Editing a nanobody against uroporphyrin-III C-methyltransferase

The nanobody covers a mixed surface on uroporphyrin-III C-methyltransferase: a strand near the N-terminus, a loop that presents a leucine among polar neighbours, and helices bearing both hydrophobic and charged side chains. All structures and changes in binding described here are computed predictions, not measurements.

Target sequence: MKQNFKMKRIYETPDSDDGFRVLIDRLWPRGIKKEVAKVDLWMKEIAPSPELRKWFCHDPELFPQFRKNYLKELKEDPLHKEQVDILKQKVMEEPVTLLYAAKDQLHNHAIVLYEFLLEKN

Starting nanobody: QVQLQESGGGLVQAGGSLRLSCAASGFTSSIYAMGWYRQAPGKEREFVAAILRDGGTKYADSVKGRFTISRDNAKNTVYLQMNSLKPEDTAVYYCAALVRRGDGVADYWGQGTQVTVSS

This is the structural model for those sequences.
């Protein structure tokens, strides 16, 4: 069965096609209550390390290096690797939607994780 | 060597429409995503819309329902249809692309096109 990962801002209306909804931010997004977010799993440990996030600061000029460093965390850090394995197992059962809060919907950690999960099965 | 060329900007009255185009050239591999950003005087550049590798579209809250992004893969061109334009949509609009490059992804930006919406 083909794996079906999606990415979507948490503030968008939940859709029945979303399947298993995973929040991939380390901090709970401002302005949305847990009761209405319909998050099935808050996976804080998949997010970039606090140090990497602080360094990046959503600066587009830093995005290539941010991507390299975040990919390293996903591949080499045991805690991140464990979370990746959970997501890969879950997508075999149903679609998985990666939820994030960032307003910049291209230069963010979600697109890095999304592309990582879709490449090199 | 990779180039993004925007077109379609201009002056329009509030309530009007414009269509921006971004033609991409110089690519030897696939584009992961393309999108639009805008920067008004005195403000930070902000995300407007994007279209992903799988065809999925993303929009900033301020433009949902008014703007539509689409892609013509045969022409490597992304379009931004902007309807119901408001004075607060006035900005320089930039095209951006994330392009596969070896094991990595490279980020490319166009020169920008001015959109001015008068009341």
């Amino acid at each position: 069965m083909k794996q079906n990962f999606k990415m979507k801002r948490i503030y968008e209306t939940p859709d029945s096609d979303d399947g298993f909804r995973v929040l991939i931010d380390r901090l709970w997004p401002r302005g949305i209550k847990k009761e209405v977010a319909k998050v099935d799993l808050w996976m804080k440990e998949i997010a970039p390390s606090p140090e990497l996030r602080k360094w990046f600061c959503h600066d587009p000029e830093l995005f290539p290096q941010f991507r390299k460093n975040y990919l390293k965390e996903l591949k080499e850090d045991p805690l991140h690797k464990e979370q990746v394995d959970i997501l890969k197992q879950k997508v075999m059962e149903e679609p998985v939607t990666l939820l994030y809060a960032a307003k910049d919907q291209l230069h963010n950690h979600a697109i890095v994780l999304y592309e990582f999960l879709l490449e090199k099965n | 060597q990779v180039q993004l060329q925007e077109s379609g900007g201009g002056l329009v009255q509030a309530g009007g429409s414009l269509r921006l185009s971004c033609a991409a050239s110089g690519f030897t591999s696939s584009i992961y995503a393309m999108g639009w950003y805008r920067q008004a005087p005195g403000k930070e550049r902000e995300f407007v819309a994007a279209i992903l590798r799988d065809g999925g579209t993303k929009y900033a809250d301020s433009v949902k329902g008014r703007f539509t992004i689409s892609r013509d893969n045969a022409k490597n061109t992304v379009y931004l249809q902007m309807n119901s334009l408001k004075p607060e949509d006035t900005a320089v609009y930039y095209c951006a692309a994330l392009v596969r490059r070896g094991d990595g992804v490279a980020d490319y930006w166009g020169q920008g096109t001015q959109v001015t919406v008068s009341s």

Residues are numbered sequentially along each chain, not by an antibody scheme. At the start, binder Y37, F47, A50 and W109 meet the target loop from D104 to H107. CDR2 reaches target M7, Y114 and E115, while CDR3 lies against target F63 and R67. Each trial edits the parent sequence, meaning the best design so far.

What happens in trial 1, with L98→Y and D103→E in CDR3?

Prediction: Computed affinity decreases sharply. In the parent sequence, L98 rests against target F63 and L106, while D103 only grazes target R67. The variant cannot be placed reliably, so its contacts are unknown. Tyrosine may be too bulky or polar for that hydrophobic spot, but the edits cannot be judged separately.

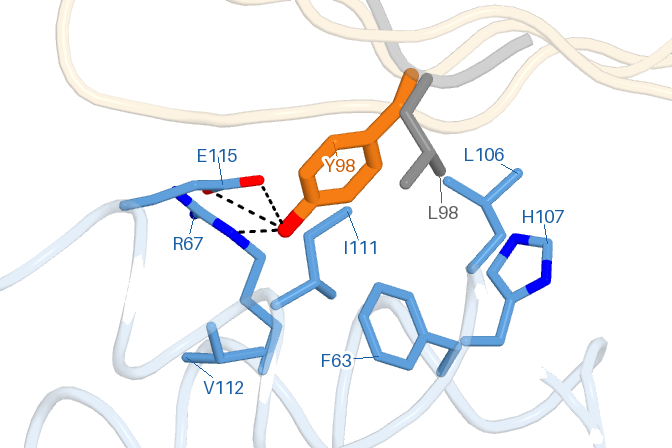
L98→Y near target F63, L106 and I111, with the old side chain gray, the new one orange and target residues blue. Dashes in these pictures mark polar contacts in a single prediction; only those that persist from model to model count as bonds in the text.

How does D107→A in CDR3 fare in trial 2?

Prediction: There is a large decrease in predicted affinity. Binder D107 lies against target H107 and hydrogen bonds to it. Alanine's methyl group cannot form that bond, which may be why no dependable binding arrangement emerges.

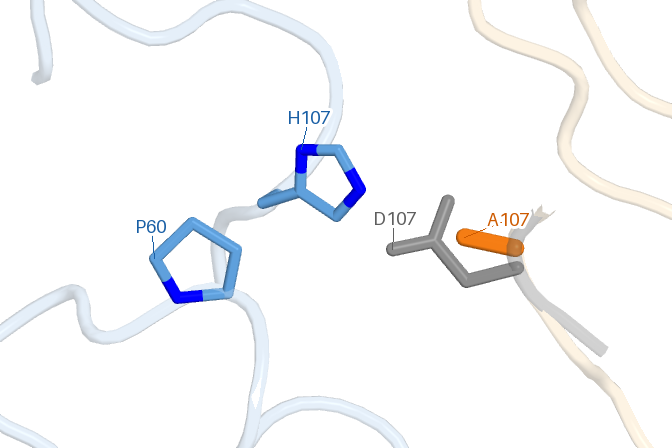
D107→A, laid onto the parent's pose, with target P60 and H107.

What follows in trial 3 from K58→L in CDR2 and G104→D in CDR3?

Prediction: Modelled affinity increases, and both edits enter the parent sequence. Leucine gives up lysine's hydrogen bond to the backbone of target M7 but still nestles against M7 and Q105, where an uncharged side chain may be easier to bury. Glycine hardly reached target R67, whereas the binder's new D104 forms a salt bridge with target K68. Elsewhere, binder L52 meets target Y114, and binder K64 pairs with target E12. This trial alone cannot say which edit matters.

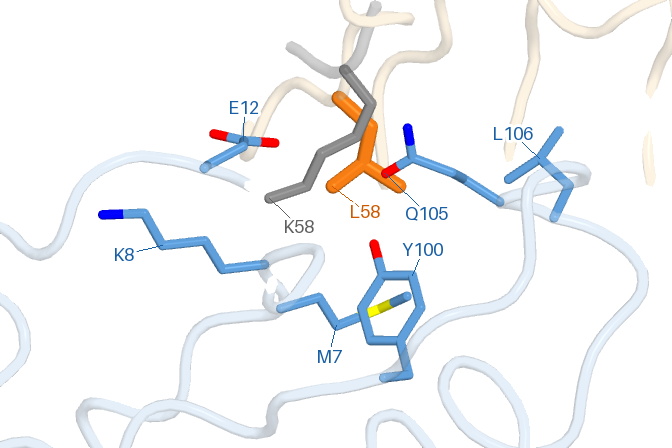
K58→L beside target M7, E12 and Q105.

Trial 4 pairs L58→T in CDR2 with V105→L in CDR3. What is the result?

Prediction: Expected affinity decreases greatly. L58 had touched target M7 and Q105, and V105 had leaned on target R67, but the variant has no trustworthy pose. Threonine offers less hydrophobic surface and leucine needs more room than valine, so either could be responsible.

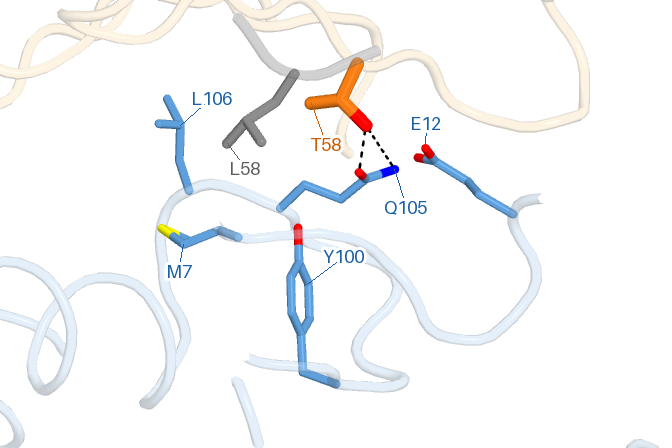
L58→T with target M7, Y100 and Q105.

What about Y32→K in CDR1 with L52→F in CDR2, in trial 5?

Prediction: The pair brings a steep decrease in predicted affinity. Binder Y32 and L52 had covered neighbouring helix residues, target E115 and Y114 respectively. Lysine could in principle pair with the glutamate and phenylalanine stack on the tyrosine, but the complex is too uncertain to support either idea or to assign blame.

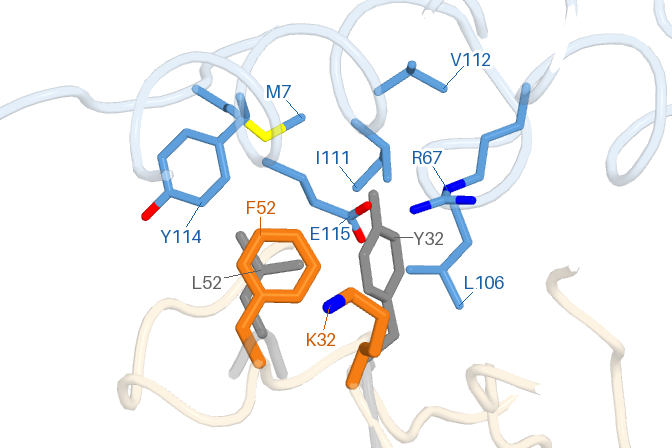
Y32→K and L52→F near target I111, Y114 and E115.

How do the CDR2 edits A50→M and R53→N perform in trial 6?

Prediction: Computed affinity decreases by a wide margin. A50 had sat against target L106, and R53 had formed a salt bridge with target E115. Methionine may crowd the loop, and neutral asparagine cannot keep the charge pair. With no settled pose, both explanations remain open.

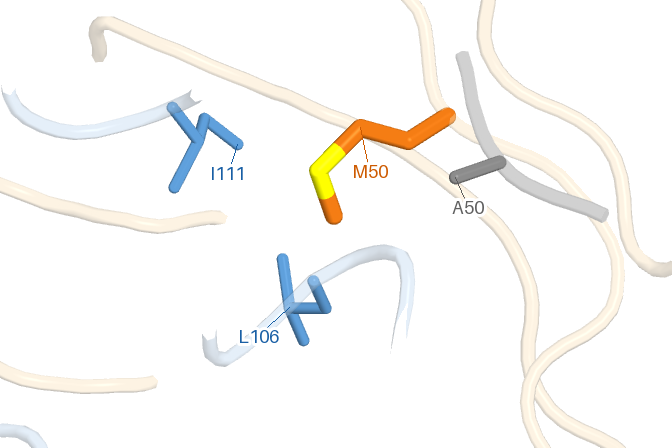
A50→M beside target L106 and I111.

What does L98→A do in trial 7?

Prediction: It strongly decreases predicted affinity. This CDR3 leucine had pressed against target F63, and with alanine the nanobody's placement becomes uncertain. A methyl group probably cannot fill the space beside the aromatic ring.

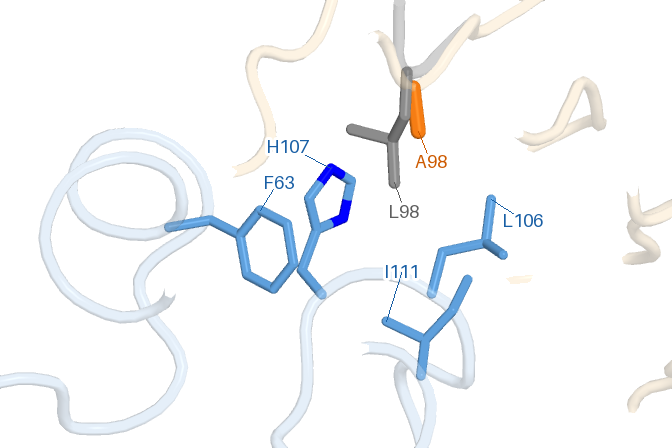
L98→A, overlaid on the parent's pose, with target F63, L106 and I111.

What comes of L52→K in CDR2, in trial 8?

Prediction: Modelled affinity decreases. Leucine had touched target Y114, whereas lysine lies against target W55 and L62 and hydrogen bonds to the W55 backbone. The binder also loses L58's contact with target M7, D61's salt bridge with target R9 and D107's packing against target H107. This suggests that the nanobody shifts, perhaps because a charge is poorly suited to the leucine's hydrophobic site.

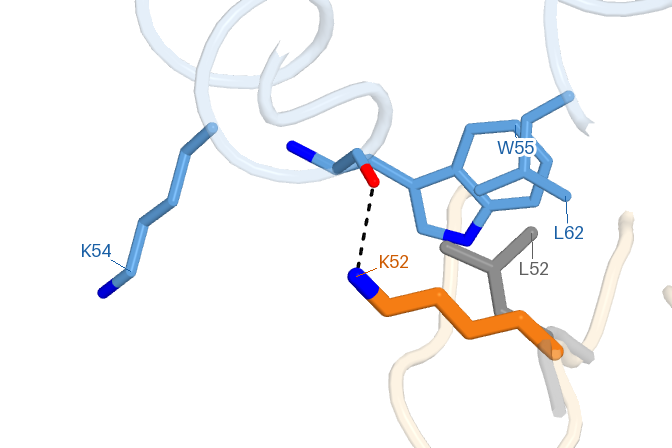
L52→K with target K54, W55 and L62, the old binder laid onto the new pose.

Trial 9 combines A33→M in CDR1 with D103→Y in CDR3. How does it compare?

Prediction: A large decrease in affinity is expected. A33 had just brushed target L106 and I111, and the backbone of D103 had hydrogen bonded to target R67. Both edits add bulk, and tyrosine removes a negative charge near a basic stretch of helix. No reliable structure is available to distinguish these effects.

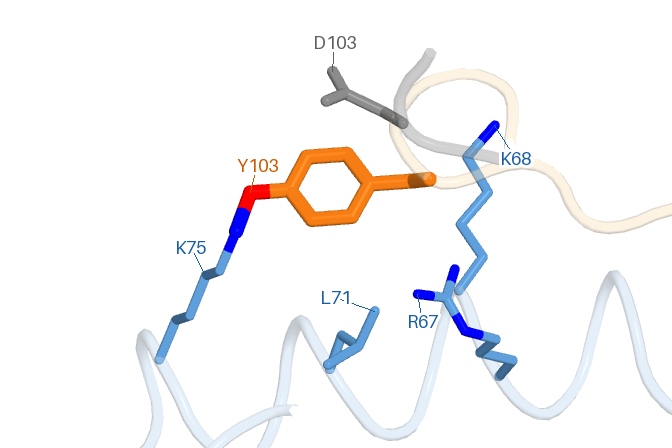
D103→Y near target R67, K68, L71 and K75.

What is the effect of L58→I in trial 10?

Prediction: Computed affinity decreases. Isoleucine still contacts target M7 and Q105, and binder L52 gains target I111, but the salt bridge from binder D61 to target R9 disappears. Branching closer to the backbone may seat this part of CDR2 differently.

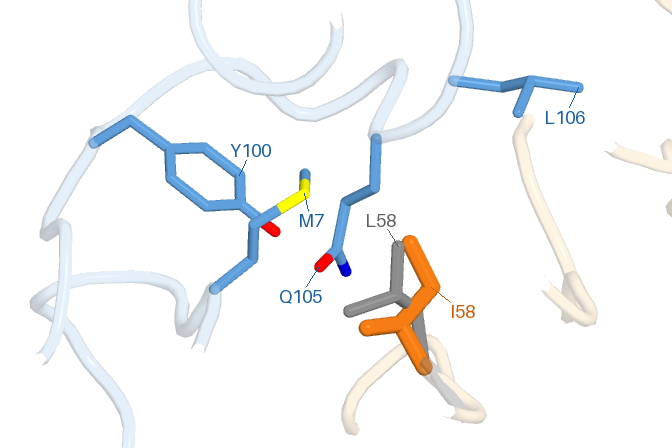
L58→I beside target M7, Q105 and L106.

And L58→N, in trial 11?

Prediction: Here predicted affinity decreases sharply. Asparagine keeps contact with target Q105 but loses M7. Binder L52 also leaves target Y114, although binder L98 gains target L106. A polar amide is probably a poor substitute for leucine against methionine.

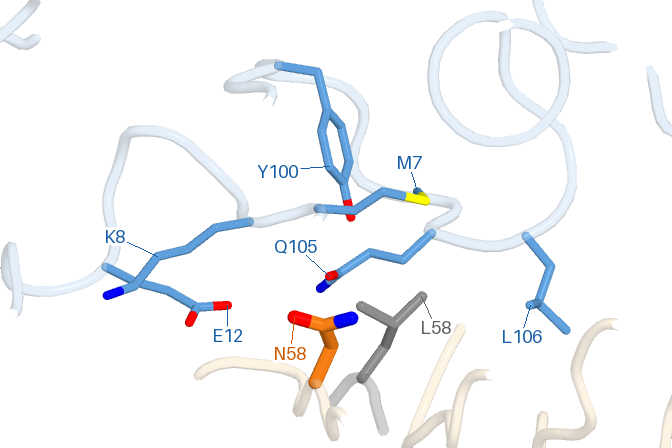
L58→N with target M7, E12 and Q105.

What happens when trial 12 joins L52→F with V105→L?

Prediction: Modelled affinity decreases greatly. The original residues had met target Y114 and R67 respectively, and their larger replacements yield no convincing pose. Crowding is plausible, but neither edit has been tested alone.

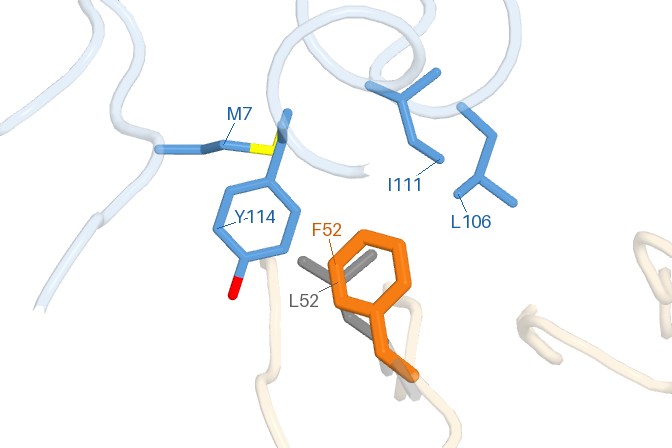
L52→F among target M7, L106, I111 and Y114.

How does L58→T behave by itself in trial 13?

Prediction: The edit decreases expected affinity. Threonine touches target Q105 and adds a hydrogen bond to it, yet loses target M7, while binder L52 loses target Y114. The new bond apparently does not repay the lost packing. The decrease is smaller than in trial 4, suggesting that V105→L added to the damage there.

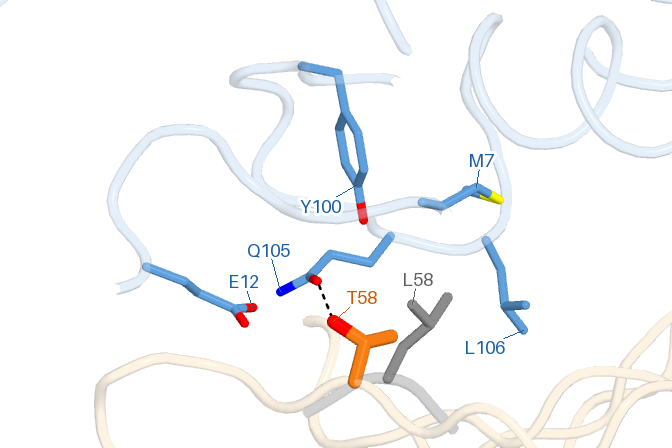
L58→T near target M7, Q105 and L106.

What does trial 14 show for Y59→F in CDR2?

Prediction: Computed affinity is essentially unchanged, and the parent sequence keeps tyrosine. Both residues hydrogen bond to target Q105 through their backbone, so the tyrosine hydroxyl appears dispensable.

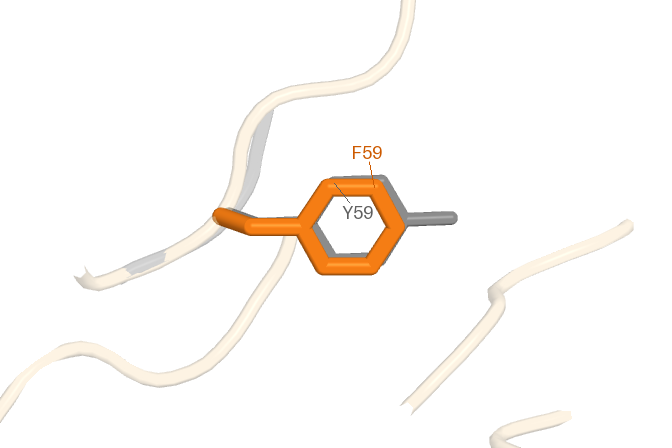
Y59→F, with no target residue close enough to be drawn.

What if trial 15 restores the binder's CDR3 glycine with D104→G?

Prediction: Modelled affinity stays about level, and the parent sequence retains aspartate. The salt bridge to target K68 goes, leaving glycine in faint contact with target R67. In possible compensation, binder Y32 hydrogen bonds to R67 and binder V105 reaches target F63 and P64. Since this variant differs from the start only by K58→L, that edit probably accounts for the gain in trial 3.

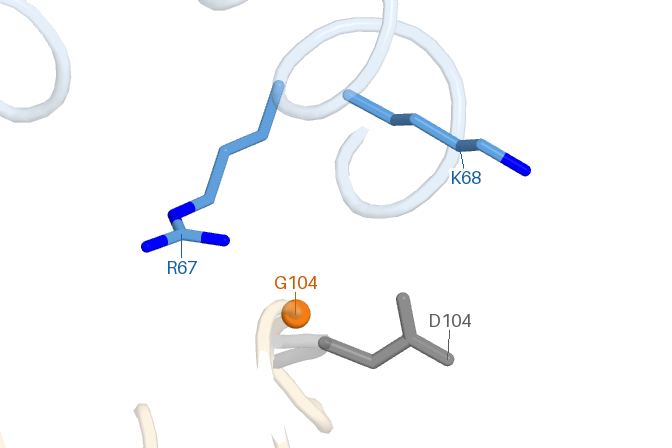
Binder D104→G beside target R67 and K68.

How does V105→S in CDR3 fare in trial 17's neighbouring position? That question follows one about CDR2: what does A50→I do in trial 16?

Prediction: Expected affinity decreases steeply with A50→I. Alanine had fitted against target L106, and with isoleucine no credible pose is found. Together with the methionine variant in trial 6, this suggests room for only a small side chain, even though the partner is hydrophobic.

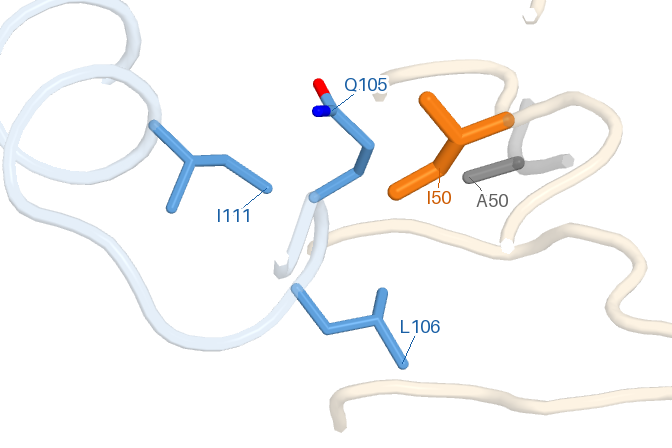
A50→I near target Q105, L106 and I111.

What, then, does V105→S do in trial 17?

Prediction: Computed affinity increases greatly, and S105 joins the parent sequence. Serine lies against target R67, as valine did. Binder R100 now also meets R67 and binder L98 regains target L106, while binder D107 loses its packing against target H107. A smaller, polar residue may let CDR3 settle better beside the arginine, consistent with the poor showing of variants carrying leucine here. The contacts alone do not explain the size of the gain.

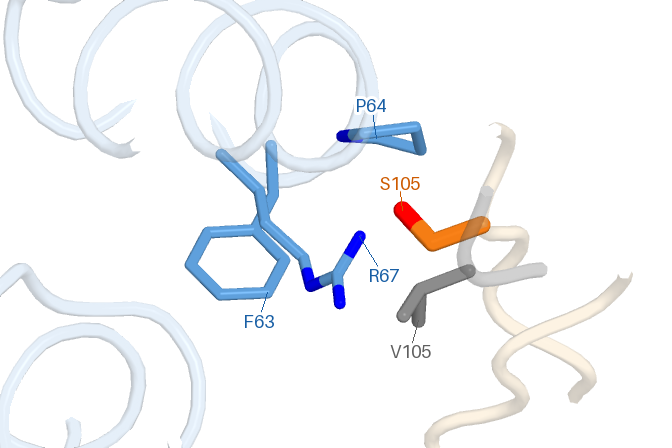
V105→S with target F63, P64 and R67.

What results from Y59→S in trial 18?

Prediction: There is little change in predicted affinity, so tyrosine stays. The backbone hydrogen bond to target Q105 survives removal of the whole ring, and binder K64 adds packing against target E12. As with phenylalanine, the side chain seems to matter little.

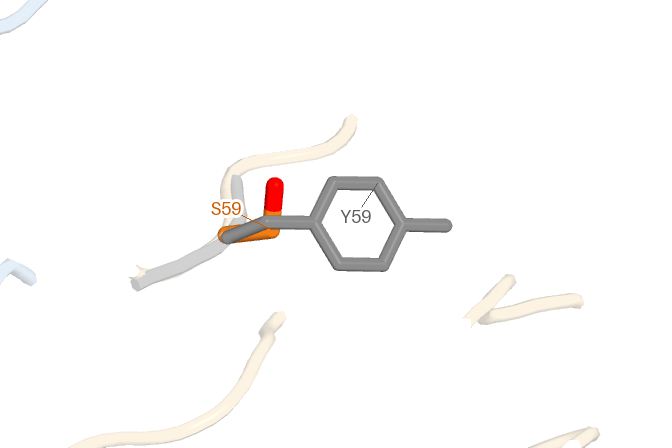
Y59→S, with no target residue near enough to show.

What does G56→L in CDR2 bring in trial 19?

Prediction: Modelled affinity increases, and the edit is kept. Glycine had no consistent contact with the target, whereas leucine spans target M7 and Y114. Binder L52 gains target I111, binder D54 settles against Y114, and the backbone of binder G102 hydrogen bonds to target R67. Covering this hydrophobic patch apparently outweighs the loss of the salt bridge between binder R53 and target E115.

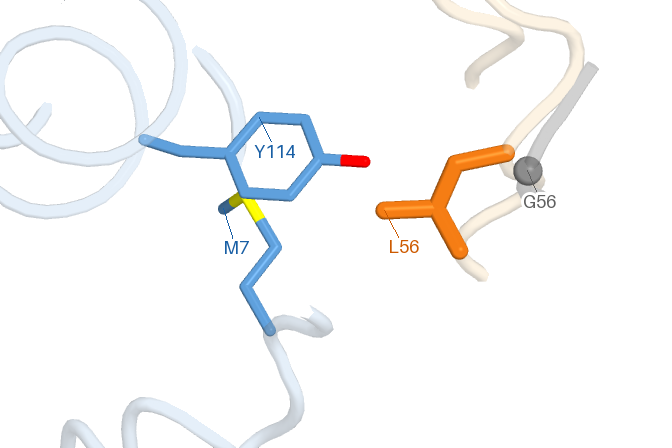
G56→L beside target M7 and Y114.

Which design is best overall? It carries G56→L, K58→L, G104→D and V105→S. Its predicted affinity is far higher than that of the start, and its interface is modelled with confidence.

Final nanobody: QVQLQESGGGLVQAGGSLRLSCAASGFTSSIYAMGWYRQAPGKEREFVAAILRDGLTLYADSVKGRFTISRDNAKNTVYLQMNSLKPEDTAVYYCAALVRRGDDSADYWGQGTQVTVSS

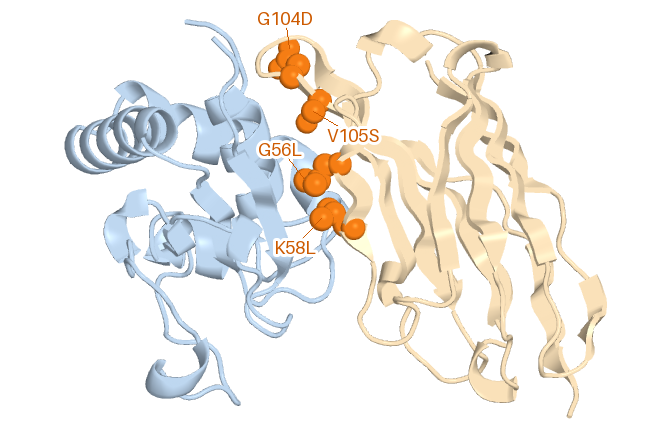
The whole final complex, with the target pale blue, the binder pale orange and side chains that differ from the start as orange spheres.

What does this target want from a binder? The predictions favor leucines at binder positions 52, 56 and 58, covering target M7, I111 and Y114. Against target L106 they favor a small alanine at binder position 50 and a leucine at 98. Target H107 is best served by keeping binder D107 as a hydrogen-bond partner, alongside the framework contacts from Y37 and W109, which remain untested.

Beside target R67, the predictions favor a small, polar serine at binder position 105. Binder D103 and D104 complement target K75 and K68, although the salt bridge to K68 appears optional. Binder position 59 works through its backbone and tolerates both replacements tried. The predictions argue against bulk at binder position 50, lysine at 52, polar or beta-branched residues at 58, alanine at 98 or 107, and probably leucine at 105.